# Fitting a nanobody to an acidic face of GreAB

A surface crowded with carboxylates poses a chemical problem: each acid that a binder covers loses water and needs a new partner, while nearby nonpolar groups need a close fit. Here that surface belongs to the transcription elongation factor GreAB from Bacteroidota, where an acidic helix lies beside a strand. The binder is a nanobody.

Target sequence: MIDIKKLDEDLTALVKAKIALSKLTYADNDYDKIEEELHDLEDDFQENYGEYLEEALADVHDEFCPDNDVLLPIAYLADEYVVTEDTIDVAPGHGVLVEADDFASSKVTLALAPKPTRIVLQAGNDHKEVVWKAS

Starting nanobody: EVQLVESGGGLVQAGGSLGLSCSASGLTISSNSMGWYRQAPGKQREFVARILRDDLESYADTVKGRFTISRDNAKNTVYLQMNSLKPEDTAVYYCSSKSKGGVVYWGQGTLVTVSS

Co-folded model of the target and the binder:
Amino acid sequence: MIDIKKLDEDLTALVKAKIALSKLTYADNDYDKIEEELHDLEDDFQENYGEYLEEALADVHDEFCPDNDVLLPIAYLADEYVVTEDTIDVAPGHGVLVEADDFASSKVTLALAPKPTRIVLQAGNDHKEVVWKAS
Amino acid sequence: EVQLVESGGGLVQAGGSLGLSCSASGLTISSNSMGWYRQAPGKQREFVARILRDDLESYADTVKGRFTISRDNAKNTVYLQMNSLKPEDTAVYYCSSKSKGGVVYWGQGTLVTVSS
């Protein structure tokens, strides 16, 4: 049984570590520490929640992009997020590229986001849709 | 045999409201994602609204805040409430159902005409 609140807290921490690393270069004193922390968080996240999220991702792929292979959940962490006081959103155009029949002429991405833990589909410049939410 | 039957289309003045229904038989709507699409004359069919098996709703940007999708699992019926209608909402509206495994069913469509 998955603790949804704990999952969301752990995904939030993982995304924040990813953001922190993205603001550093190899020359920064903290880079190696943050990178190691990120890898540890990714490993723990995959161990604790991987099976649960793989099922969610399989359902999303079946609905929207059945011809694309389902990847490991950590692959759906976007390269960039937009963080506000109360929310963390996927930055436009970031995530795993997929082919979705409803949006055949558009760039389509899937990504995980926390607060709440969800899978976000983005199509082109204008469409953003929550396609799964942890419950 | 799976059937999706839309109803509720008609002529309405701009600024008005209209409710569409989609009655399903041969499938259980709670097990499927349900959607509304529309096709205006000379245009491709476009997504309007979707309600997933877990009740997540999404909307095309052009209808957000004006349209509401809902369903009544006991009646096996999906609804589209359309408010603040505009002439550009004129189209044939289609109900859709998508099962796990990807089979898509379509209704026959119901015409909505919004006059200025």

Numbering runs sequentially along each chain, without an antibody scheme. All structures and effects here are computed predictions, with no binding measurements behind them. Every mutation is in the nanobody, and each variant is compared with the working design, the best so far.

## 1. Ser33Glu + Asp54Arg + Ser99Thr + Gly101Asp

Ser33 hydrogen-bonds to target Glu63, and the Gly101 backbone to target Asp62. Asp54 and Ser99 graze the target's Trp132 and Asp62, respectively.

The predicted effect is strongly negative, and no reliable pose emerges. Two new acids facing an acidic helix may be repelled, though no mutation is isolated.

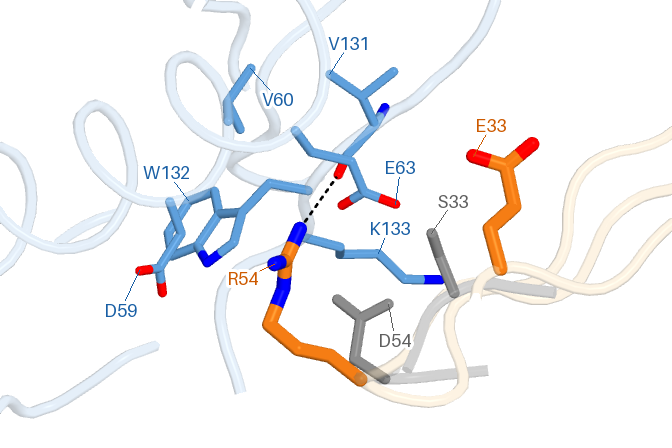
Ser33Glu and Asp54Arg near target Glu63 and Trp132, with old side chains gray, new ones orange and target residues blue. In every panel, a dashed line is a polar contact in that particular model; the text counts only contacts that most of the models share.

## 2. Ser33Asn + Leu52Ile + Tyr59Gly + Lys100Asn

Ser33 bonds to target Glu63, while Leu52 packs against Glu63 and Val131. Tyr59 brushes target His127, and Lys100 forms a salt bridge with target Asp59.

Together these have a negative predicted effect, leaving the placement uncertain. Removing the lysine's charge is one possible cause.

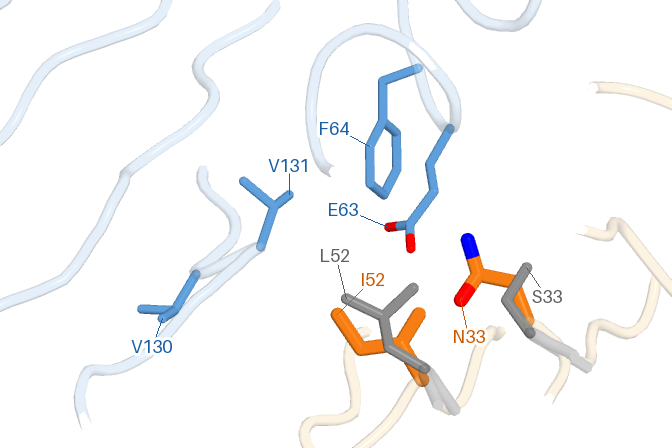
Leu52Ile and Ser33Asn beside target Glu63, Phe64 and Val131.

## 3. Lys98Glu

Lys98, in CDR3, lies against target Glu63 and hydrogen-bonds to its backbone.

This one change has a large negative predicted effect, with no dependable pose. Glutamate cannot donate that hydrogen bond and is probably repelled by the helix's acids.

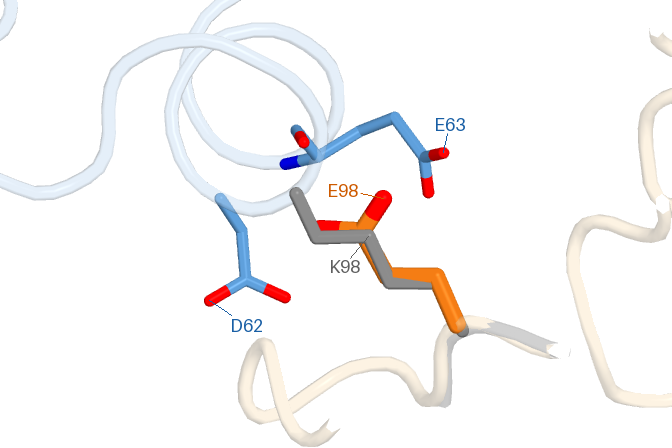
Lys98Glu laid onto the earlier pose, with target Asp62 and Glu63.

## 4. Leu56Tyr

Leu56, in CDR2, rests along the target strand from Val130 to Lys133.

The predicted effect is sharply negative, and the complex is not confidently placed. The ring or its hydroxyl may fit poorly in this setting, but without a pose the two cannot be distinguished.

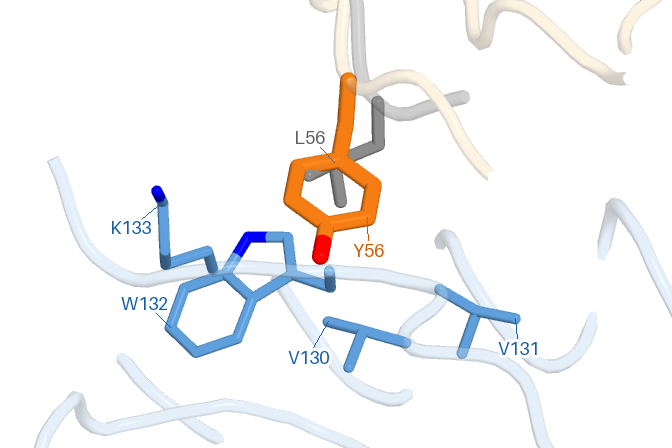
Leu56Tyr against target Val130 to Lys133.

## 5. Arg50Tyr + Lys98Arg + Ser99Gly + Gly101Ala

Arg50 packs on target Phe64 and pairs with target Asp102 and Glu129. Lys98 holds target Glu63, while Ser99 grazes target Asp62 and Gly101 bonds to it.

For this set the predicted effect is heavily negative, without a trustworthy pose. Tyrosine cannot replace Arg50's two salt bridges, which may contribute.

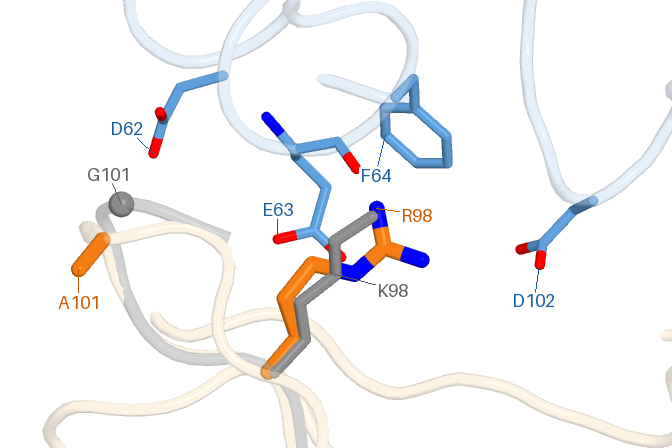
Lys98Arg and Gly101Ala laid onto the earlier pose, near target Asp62, Glu63 and Phe64.

## 6. Ser33His + Asp54Ile + Leu56Met + Ser99His

Ser33 bonds to target Glu63, and Leu56 covers the strand. Asp54 and Ser99 only skim the target's Trp132 and Asp62.

A large negative effect is predicted, and the docking is unresolved. Histidines may crowd spaces that suit serine, though any of the four mutations could be responsible.

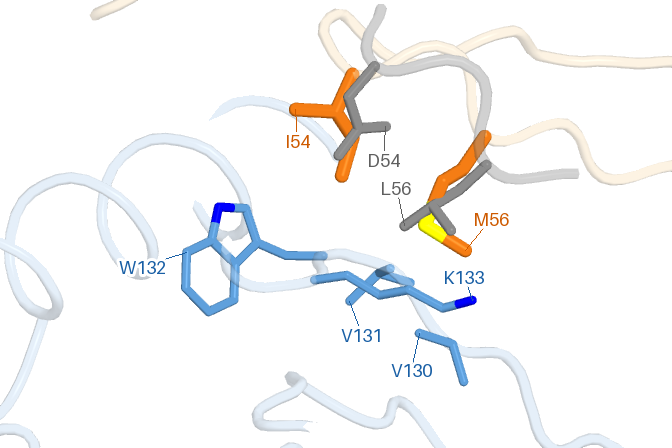
Leu56Met and Asp54Ile along target Val130 to Lys133.

## 7. Ser33Gly + Asp54Leu + Tyr59His + Gly102Arg

Apart from Ser33's bond to target Glu63, these positions make only glancing contacts, with the target's Trp132, His127 and Asp62.

The predicted effect is strongly negative, with no credible pose. Losing the serine hydroxyl or enlarging the glycine could matter. Added positive charge does not by itself guarantee a gain.

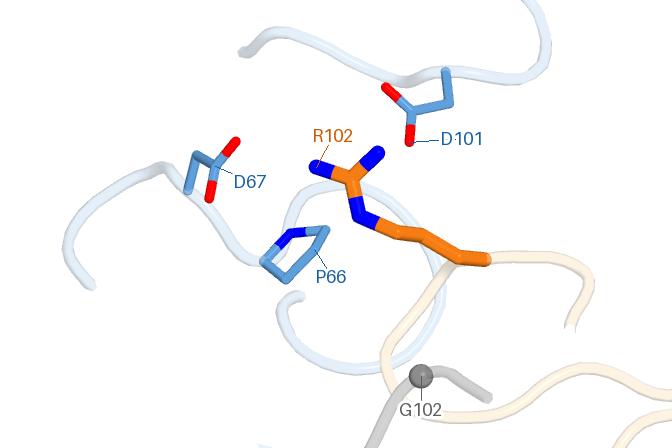
Gly102Arg laid onto the earlier pose, near target Pro66, Asp67 and Asp101.

## 8. Leu52Phe

Leu52 sits between Glu63 on the target helix and Val131 on the strand.

The predicted effect is positive, and this becomes the working design. Phe52 keeps both contacts and reaches target Phe64, suggesting that the ring fills the junction better. Nanobody Phe47 now packs on target Glu129, and target Asp102 trades its contacts with nanobody Tyr37 and Arg50 for a salt bridge to Lys98.

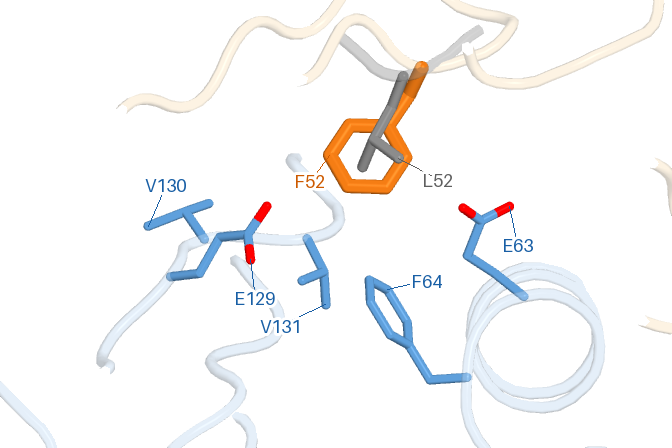
Leu52Phe among target Glu63, Phe64 and Val131.

## 9. Asp54Asn

Asp54 makes only slight contact with target Trp132.

Swapping acid for amide has a negative predicted effect, so Asp54 stays. Asn54 touches the tryptophan just as lightly, and the contacts do not explain the decline.

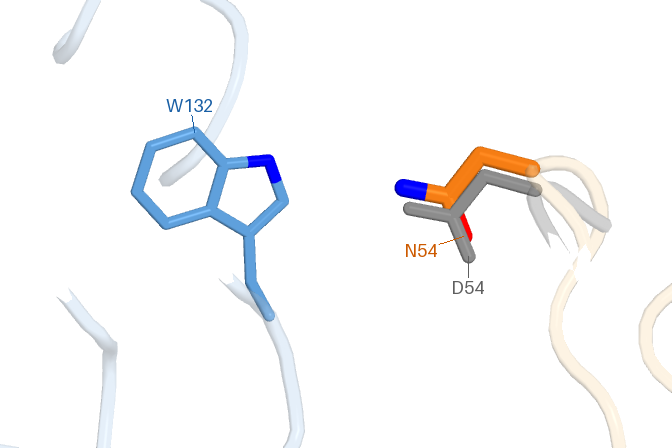
Asp54Asn beside target Trp132.

## 10. Lys98Arg

Lys98 now pairs with target Asp102 while still packing on Glu63 and bonding to its backbone.

Here the predicted effect is negative. Arg98 preserves all three interactions, and nanobody Gly101 gains a backbone-to-backbone hydrogen bond with target Asp62, so the contacts offer no clear reason.

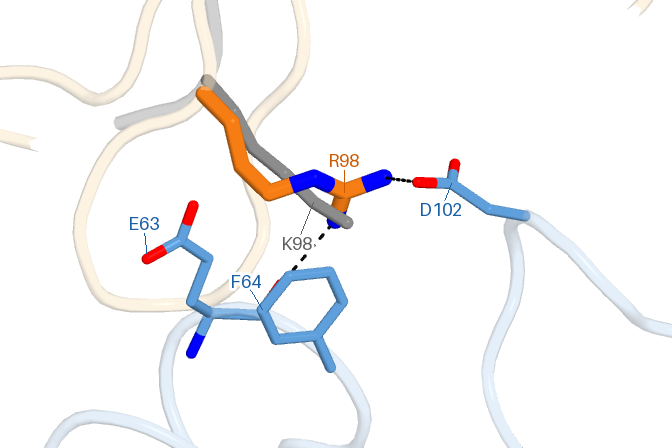
Lys98Arg with target Glu63, Phe64 and Asp102.

## 11. Phe52Met + Asp54Asn + Leu56Phe + Lys98Arg

Phe52 contacts the target's Glu63, Phe64 and Val131, Asp54 grazes its Trp132, and Leu56 lines its strand. Lys98 engages target Glu63 and Asp102.

The combination has a positive predicted effect, and all four mutations enter the working design.

The pose shifts. Met52 packs on target Asp59 and Val60, while Phe56 covers the same strand as leucine did. Asn54 packs on target Trp132 and hydrogen-bonds to Trp132, Ser135 and the Lys133 backbone. Arg98 lies against target Asp62 and Glu63, forming a salt bridge with the latter. Nanobody Arg50 switches from target Glu129 to Glu63, Arg53 gains target Glu55, and Phe47 leaves target His127 and Glu129.

Asp54Asn and Lys98Arg were each unfavorable alone, so any benefit from them probably depends on the new pose. No single mutation can take the credit.

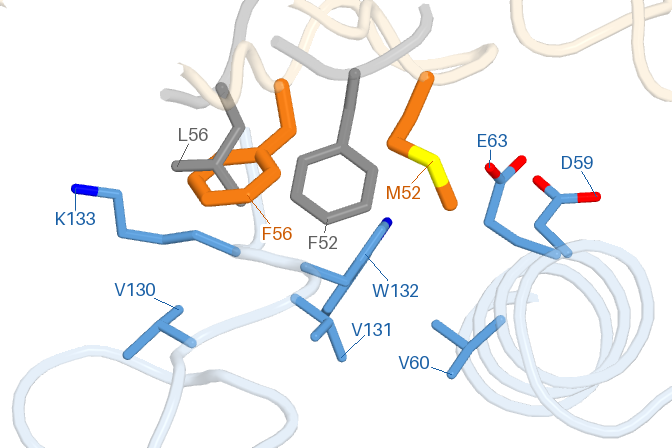
Leu56Phe and Phe52Met with target Asp59, Val60 and Val130 to Lys133.

## 12. Arg50Thr + Arg53Lys + Phe56Tyr + Arg98Lys

Arg50 and Arg98 both pair with target Glu63, and Arg53 with target Glu55 and Asp59. Phe56 covers the strand.

The predicted effect is large and negative. Thr50 and Lys98 still touch Glu63 but form no salt bridge with it, the lysine turning to target Asp102. Lys53 keeps only Asp59. Tyr56 retains the strand contacts, but Asn54 loses bonds to target Trp132 and Ser135. The thinner polar network probably outweighs new contacts from framework Tyr37 and Phe47.

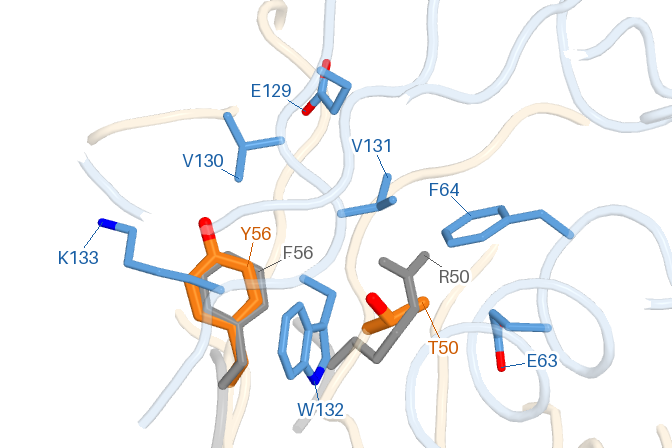
Phe56Tyr and Arg50Thr near target Glu63, Phe64 and Val130 to Lys133.

## 13. Ser31Asp + Met52Leu + Asn54Asp + Arg98Ala

Ser31 has no steady contact. Met52 packs on target Asp59 and Val60, Asn54 bonds around the strand's end, and Arg98 pairs with target Glu63.

These changes give a strongly negative predicted effect and no settled pose. Adding two acids while deleting an arginine plausibly works against so acidic a site.

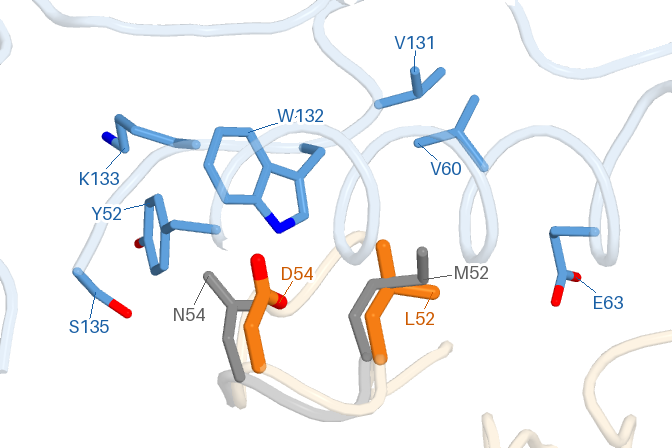
Asn54Asp and Met52Leu laid onto the earlier pose, near target Val60, Trp132 and Ser135.

## 14. Arg98Tyr

Arg98 packs on target Asp62 and Glu63 and neutralizes the latter through a salt bridge.

On its own, this mutation has a large negative predicted effect. Tyr98 merely packs on Glu63, and nanobody Ser33 loses its bond to that acid. Bulk apparently cannot substitute for charge here.

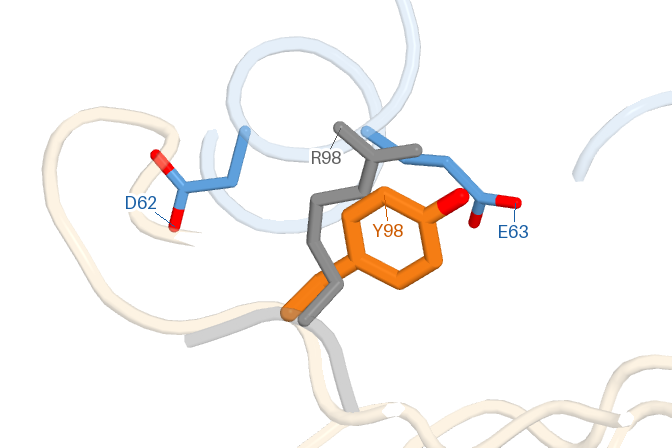
Arg98Tyr beside target Asp62 and Glu63.

## 15. Gly102Asp

Nanobody Gly102 lightly touches target Asp62 and Pro66.

The predicted effect is steeply negative. The new aspartate packs on Pro66 but sits close to target Asp67, and both Arg98's packing and Gly101's hydrogen bond with target Asp62 disappear. Repulsion, or the loss of glycine's flexibility, may disturb CDR3.

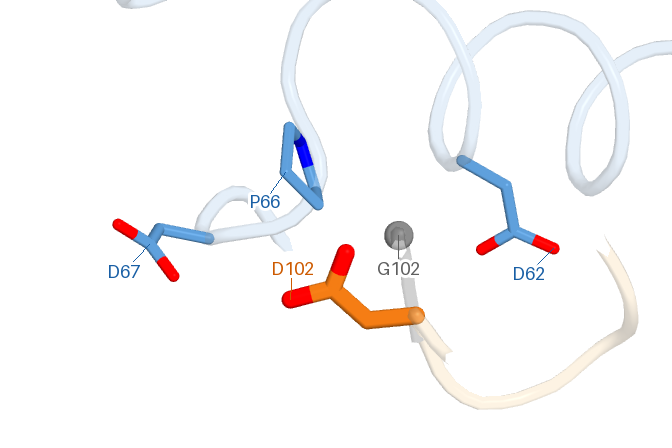
Gly102Asp near target Asp62, Pro66 and Asp67.

## 16. Thr28Glu + Asn54Asp + Lys100Arg + Gly101Asp

Thr28 makes no lasting contact, and Asn54 bonds to the target's Trp132, Lys133 and Ser135. Lys100 skims target Asp62, to which the Gly101 backbone bonds.

A strongly negative effect is predicted, with no convincing pose. Three added acids may be repelled, and aspartate also lacks the donor group of Asn54's side chain.

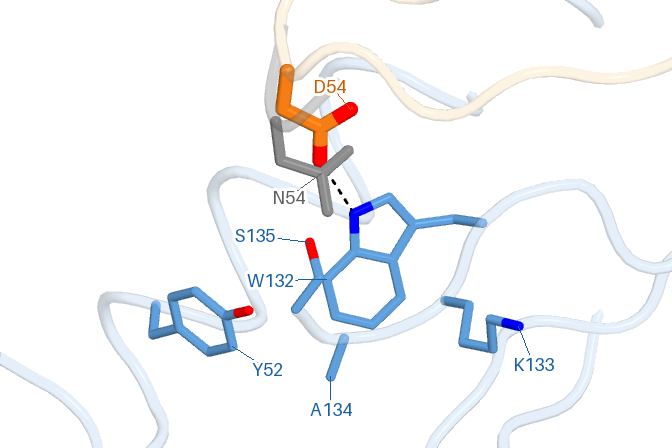
Asn54Asp near target Trp132, Lys133 and Ser135.

## What the predictions favor

The best design is variant 11, which differs from the start by Leu52Met + Asp54Asn + Leu56Phe + Lys98Arg. It is predicted to be far better than the starting nanobody, though its interface is only moderately confident.

Final nanobody: EVQLVESGGGLVQAGGSLGLSCSASGLTISSNSMGWYRQAPGKQREFVARIMRNDFESYADTVKGRFTISRDNAKNTVYLQMNSLKPEDTAVYYCSSRSKGGVVYWGQGTLVTVSS

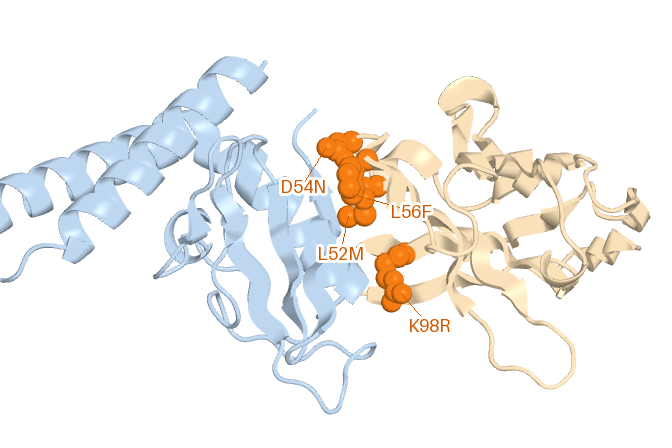
The final complex, with the target pale blue, the nanobody pale orange and side chains that differ from the start as orange spheres.

Along the target's acidic helix, the predictions favor positive charges and hydrogen-bond donors. Nanobody Arg50, Arg98 and Ser33 converge on target Glu63, Arg53 spans target Glu55 and Asp59, and the Gly101 backbone holds target Asp62.

Nonpolar side chains suit nanobody positions 52 and 56, with methionine against target Val60 and phenylalanine along the strand. At the strand's end, Asn54 supplies hydrogen bonds, but only in the shifted pose.

The predictions argue against acids in CDR3, an uncharged residue at nanobody position 98 and tyrosine at 56. Every variant replacing Ser33, Arg50 or Gly101 also fared worse, although none changed these alone.